User: The target is thiopurine S-methyltransferase from Bacteroidota.

Target sequence: MNTFLSADYWNERYKKEETGWDIGYVSTPLKTYIDQLTGKDIRILIPGGGNSYEAAYLLEKGFSNITVIDIAPVVAERLNTQFRDYGNRIQVICGDFFALTGSYNLILEQTFFCAIDPSLREAYAEKMQQLLNPGGKLVGLLFNRSFDNNPPFGGDEKEYSNLFTPFFQIQIMEPSYNSIPQRAGSELFVILQKDKENV

Starting nanobody, numbered sequentially along the chain: QVQLQESGGGLEQPGGSLRLSCATSGVTGRLYATGWYRQAPGKQRELVATFYSSGRTNYADFVEGRFTISRDNAKNTVYLQMNGLRPEDTAVYYCHALIYDRSRGNIERYWGQGTQVTVSS

Computed backbone of the complex, before any changes:
Amino acid sequence: MNTFLSADYWNERYKKEETGWDIGYVSTPLKTYIDQLTGKDIRILIPGGGNSYEAAYLLEKGFSNITVIDIAPVVAERLNTQFRDYGNRIQVICGDFFALTGSYNLILEQTFFCAIDPSLREAYAEKMQQLLNPGGKLVGLLFNRSFDNNPPFGGDEKEYSNLFTPFFQIQIMEPSYNSIPQRAGSELFVILQKDKENV
Amino acid sequence: QVQLQESGGGLEQPGGSLRLSCATSGVTGRLYATGWYRQAPGKQRELVATFYSSGRTNYADFVEGRFTISRDNAKNTVYLQMNGLRPEDTAVYYCHALIYDRSRGNIERYWGQGTQVTVSS
Repeated sequence: MNTFLSADYWNERYKKEETGWDIGYVSTPLKTYIDQLTGKDIRILIPGGGNSYEAAYLLEKGFSNITVIDIAPVVAERLNTQFRDYGNRIQVICGDFFALTGSYNLILEQTFFCAIDPSLREAYAEKMQQLLNPGGKLVGLLFNRSFDNNPPFGGDEKEYSNLFTPFFQIQIMEPSYNSIPQRAGSELFVILQKDKENV
Repeated sequence: QVQLQESGGGLEQPGGSLRLSCATSGVTGRLYATGWYRQAPGKQRELVATFYSSGRTNYADFVEGRFTISRDNAKNTVYLQMNGLRPEDTAVYYCHALIYDRSRGNIERYWGQGTQVTVSS
């Protein structure tokens, strides 16, 4: 019980390459979103980074203020090795997302929300709001289905709207039109914005 | 020193009812959520219901409106009212709580010992 979804649990799954959600490249919806961004020095957080193809893509596109956090030590070591030549443009943190502090303009979410215990979902939403600067955005993909085996943990549009509305203005929550073939029809693309200080 | 004590499990017939209780003690930090998991023989542990500190609740799809989670703040006790019981509800039911630990700067998870629910015809 105590090891389920722990650092040890995830570290062992990555060591054994039991990562069935890993598609080997940046998801199409997030790639499309990233391609529209112009500010290359905005502070970007990628929680539960895994093999973090999004971080690699951001670096290739010239982004220079990237933080990846993952609870699994093997992931952090692999990413540090992979990105060693990029210097201070990327920081890799091995740690608990819920203990993270800082301020970011953009958080990219894919396959992290579905990997955490659902009883932590309100804590997730609160932490995401705390980590964002005013007007900052949480952008990502959430599963719009249930699963027989957990993780991943699923959900639906009604549950997510109820969860996030106390913390964010929901700008977009809709079926993903750019989903990869393996996930077509099962994901929602979301853009959640923290309130701006000035109205 | 956080302790969770479950009670209320037992044997019941299909269509019957049980009420599980989880008394919490030793809480010194912010409580984020309490809830119930269950584990049937040979199955993975699965979330049944969550009572968030906001007062909002969430249920697994298999509950299908049959169970209700509630909290009595005066008694520091969370309840799971289980109606319309089915043989597939047979499992050990675990209470858990998510509580902020200021010294570690994180949210810690605490489990009860579990209480057996058996539904047989």

All structures and changes in binding here are computed, and none has been confirmed by measurement. What does R109->Q do in the nanobody's CDR3?

Model: It is predicted to impair binding greatly. R109 lies against the target's D117 and forms a salt bridge with it. Neutral glutamine cannot keep that charge pairing, which may explain why the variant has no reliably modelled position on the target.

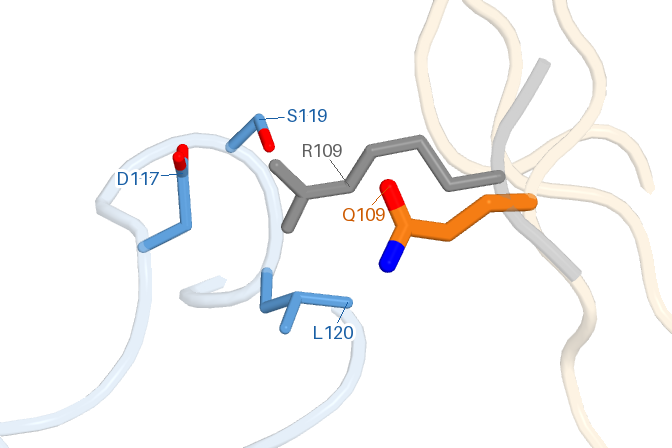
R109->Q near the target's D117, S119 and L120, with the old side chain gray, the new one orange and target residues blue. Only one of the repeated predictions is pictured each time, with dashes for its possible hydrogen bonds; only those that persist from model to model count as bonds in the text.

User: What about R109->Q together with N106->T, also in CDR3?

Model: Predicted affinity rises sharply, and this becomes the working design. N106 only grazes the target's D96, whereas threonine hydrogen-bonds to it and rests against the target's A99. Q109 merely brushes the target's T3. Elsewhere, the binder's Y37 settles against D117, and its N58 loses a hydrogen bond to the target's E159. Since R109->Q alone falls behind, threonine makes the difference, probably by anchoring the loop.

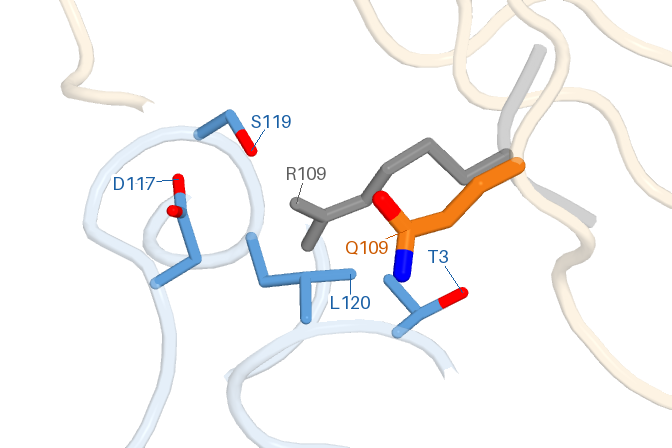
R109->Q with the target's T3, D117, S119 and L120.

User: With those two kept, what does T50->N do in CDR2?

Model: Computed binding drops steeply. T50 sits against the target's S119, and with asparagine the model cannot place the binder with confidence. The longer, more polar side chain may fit that spot poorly.

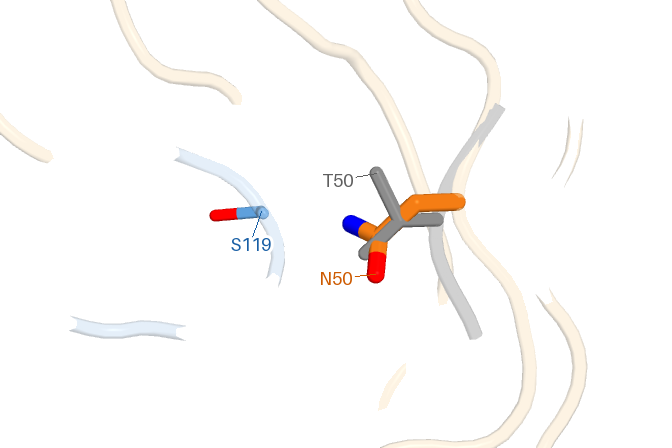
T50->N beside the target's S119.

User: And I107->F in CDR3?

Model: That is expected to be a much weaker binder. Isoleucine nestles against the target's F98 and L120, a hydrophobic patch. Phenylalanine is also hydrophobic but yields no dependable pose, so its ring may be too bulky.

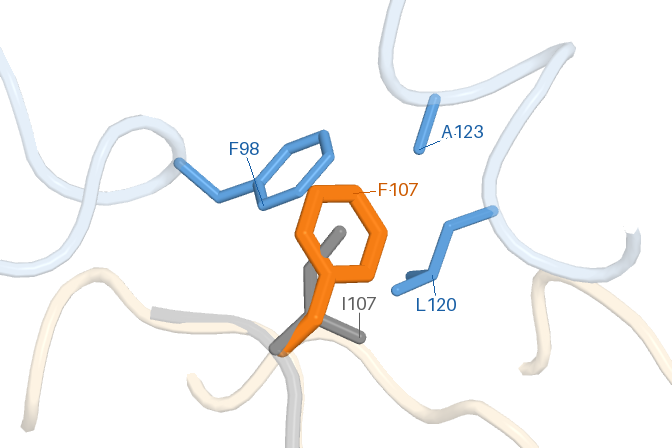
I107->F with the target's F98, L120 and A123.

User: How does S54->D in CDR2 fare?

Model: It comes out far behind in the prediction. Serine hydrogen-bonds to the target's E122. Aspartate would bring a negative charge up to that glutamate, and repulsion could explain why no trustworthy pose emerges.

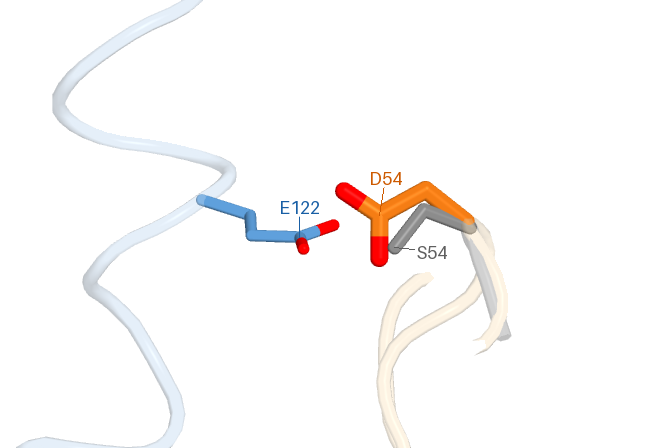
S54->D laid onto the working design's pose, beside the target's E122.

User: What happens with N58->Y in CDR2?

Model: Computed binding goes up, and Y58 joins the working design. Asparagine now makes only glancing contact with the target's P118 and E159. Tyrosine lies against P118, and the framework's Q44 gains contact with the target's F4. Aromatic rings pair well with proline, a plausible source of the gain.

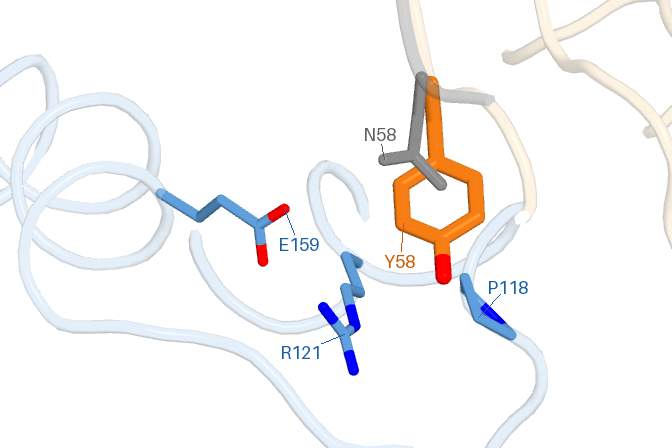
N58->Y with the target's P118, R121 and E159.

User: What about T50->S with Y52->F, both in CDR2?

Model: Predicted affinity falls a long way. Both positions still touch the target's S119, and F52 still meets E122, but without tyrosine's hydroxyl the hydrogen bond to the target's P118 backbone disappears. The binder's T106 also loses its hold on D96 and A99, and I107 leaves L120. The missing hydroxyl may matter, but neither substitution is tested alone.

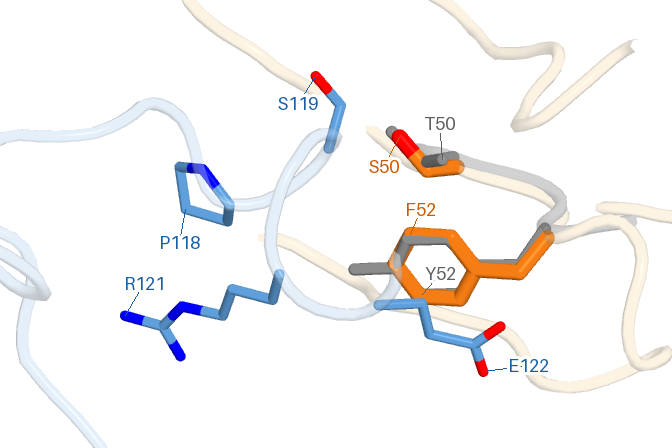
Y52->F and T50->S with the target's P118, S119, R121 and E122.

User: And S54->R with G105->R in CDR3?

Model: Computed binding is about level, so the working design stays. R54 trades serine's hydrogen bond to the target's E122 for one involving backbone, and leans on E122 and the target's F167. R105, like glycine, hardly reaches the target's F98 and A99. The binder's Y32 gains a hydrogen bond to the target's E126, and its R56 meets the target's L163. The contacts don't explain why these additions bring no gain.

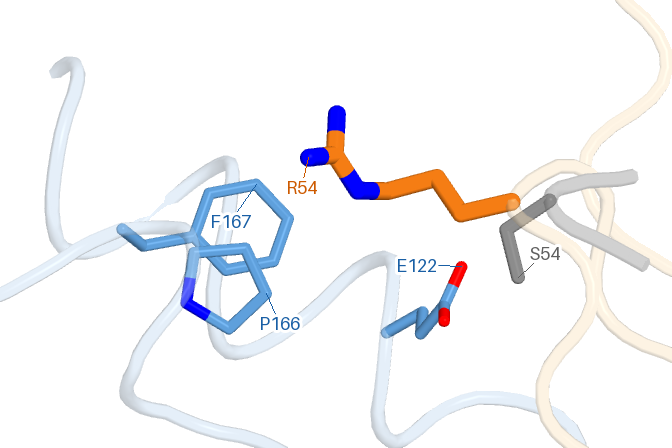
S54->R with the target's E122, P166 and F167.

User: What does T106->Y do?

Model: It is predicted to impair binding. Threonine's hydrogen bond to the target's D96 and its fit against A99 dwindle to faint contacts, although the binder's Y32 gains a bond to E126. Tyrosine's hydroxyl sits much farther from the backbone, so the site seems to suit threonine's short reach.

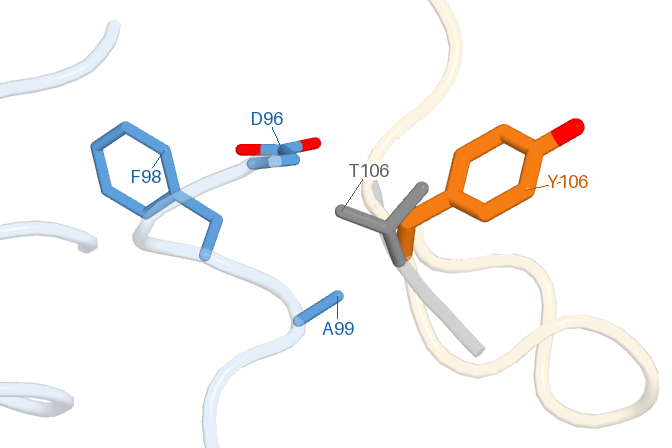
T106->Y with the target's D96, F98 and A99.

User: How about Y52->S with L98->V in CDR3?

Model: The pair comes out behind in the prediction. S52 hydrogen-bonds to the target's E122 but gives up the P118 backbone bond and the ring's packing. V98 keeps the target's L120 and loses S119. The binder's Y32 gains contacts with E122 and E126, while T106 loses its D96 bond and I107 loses L120. Either smaller side chain could be loosening the fit.

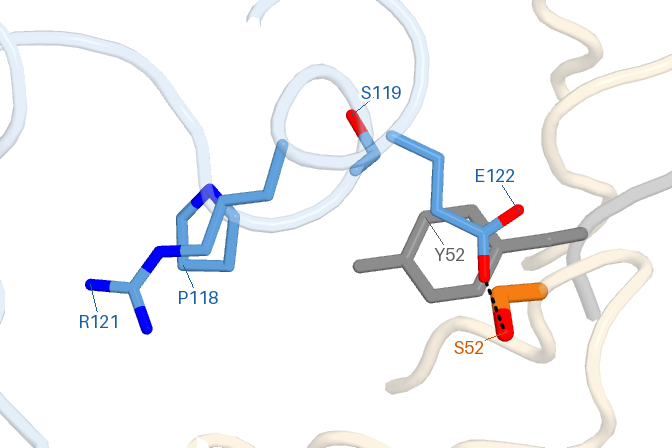
Y52->S with the target's P118, S119, R121 and E122.

User: What about I107->Y?

Model: Computed binding goes down sharply. Isoleucine's fit against the target's F98 and L120 gives way to an uncertain placement. With phenylalanine behaving similarly, ring size or shape looks a likelier cause than the hydroxyl.

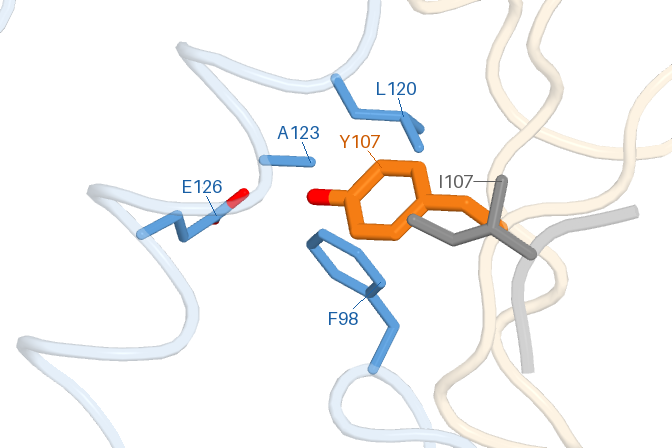
I107->Y with the target's F98, L120, A123 and E126.

User: And Y58->V with H96->T in CDR3?

Model: This variant is expected to bind far more weakly, and its pose is unresolved. Valine removes the ring lying on the target's P118. The binder's H96 only skims the target's S119, but it might support CDR3, so either substitution could be responsible.

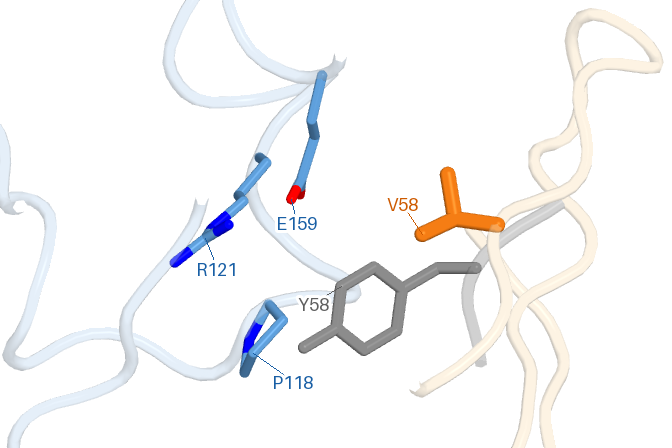
Y58->V with the target's P118, R121 and E159.

User: What happens with R56->Q and Y58->T in CDR2?

Model: Predicted affinity falls steeply. The pair removes both R56's salt bridge with the target's E122 and the ring against P118. No reliable pose remains, and the two effects cannot be separated.

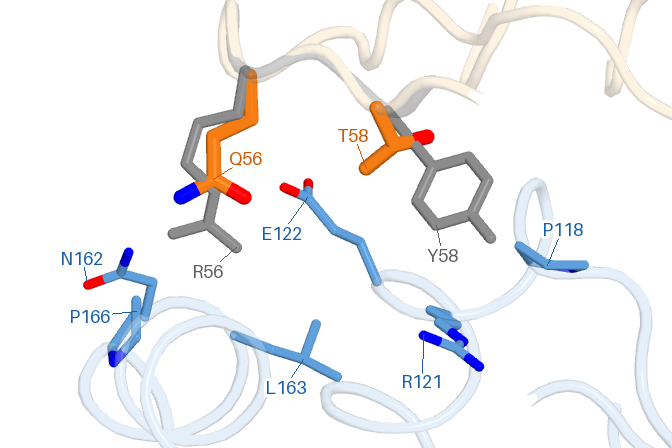
R56->Q and Y58->T laid onto the working design's pose, with the target's P118, R121, E122, N162, L163 and P166.

User: How does Y58->N with L98->P fare?

Model: It lands far behind in the prediction. N58 leaves the target's P118 and hydrogen-bonds to E159, while P98 still touches S119 and L120. The binder's Y32, A33 and Q44 pick up the target's L120, S119 and N149 respectively, but Q44 loses F4, and T106 loses D96 and A99. Proline may distort CDR3, adding to the cost of losing the tyrosine.

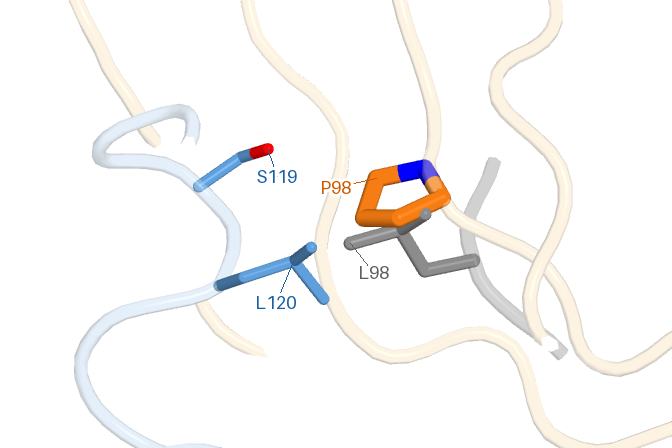
L98->P with the target's S119 and L120.

User: What about R56->N with Q109->Y?

Model: Predicted affinity is essentially unchanged, and neither is kept. At position 56, the salt bridge with the target's E122 becomes a hydrogen bond. Q109 scarcely touches the target's F4, whereas tyrosine rests on D117 and hydrogen-bonds to both D117 and S119. A loss at one site may offset a gain at the other.

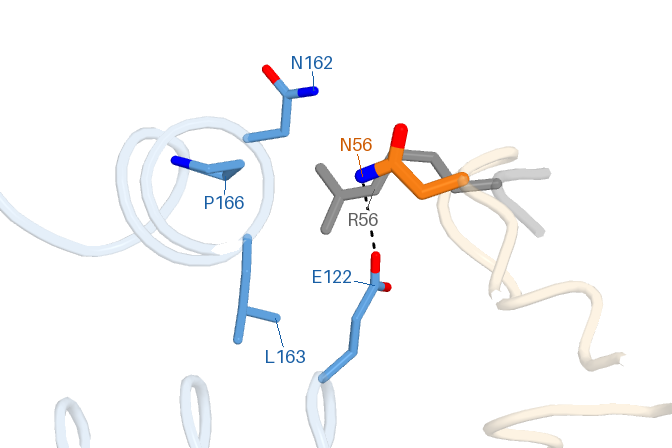
R56->N with the target's E122, N162, L163 and P166.

User: Which design is best overall?

Model: The one carrying N58->Y, N106->T and R109->Q. It is expected to be a much stronger binder than the start, and its interface is modelled with confidence.

Its sequence is: QVQLQESGGGLEQPGGSLRLSCATSGVTGRLYATGWYRQAPGKQRELVATFYSSGRTYYADFVEGRFTISRDNAKNTVYLQMNGLRPEDTAVYYCHALIYDRSRGTIEQYWGQGTQVTVSS

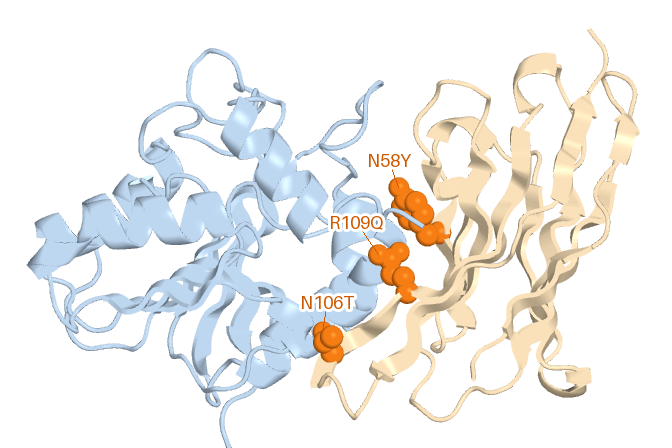
The whole final complex, with the target pale blue, the binder pale orange and the substituted side chains as orange spheres.

User: What does this target want from a binder?

Model: The predictions favor covering the target's helix from P118 to A123 and the neighboring D96, F98 and A99. In CDR3, they favor a short hydrogen-bonding threonine at 106 and the aliphatic I107 and L98 against the target's hydrophobic L120. In CDR2, they favor compact T50 against S119, tyrosine at 52 for the P118 backbone bond, tyrosine at 58 against that proline, and hydrogen-bond donors or positive charge at 54 and 56, facing E122. The binder's R30 pairs with the target's E126 and its Y37 bonds to D117, though neither is varied.

The predictions disfavor aromatic rings at binder positions 106 and 107, asparagine at 50, aspartate at 54, and glutamine at 109 without T106. Variants that replace either CDR2 tyrosine also fall behind, although each carries a second substitution.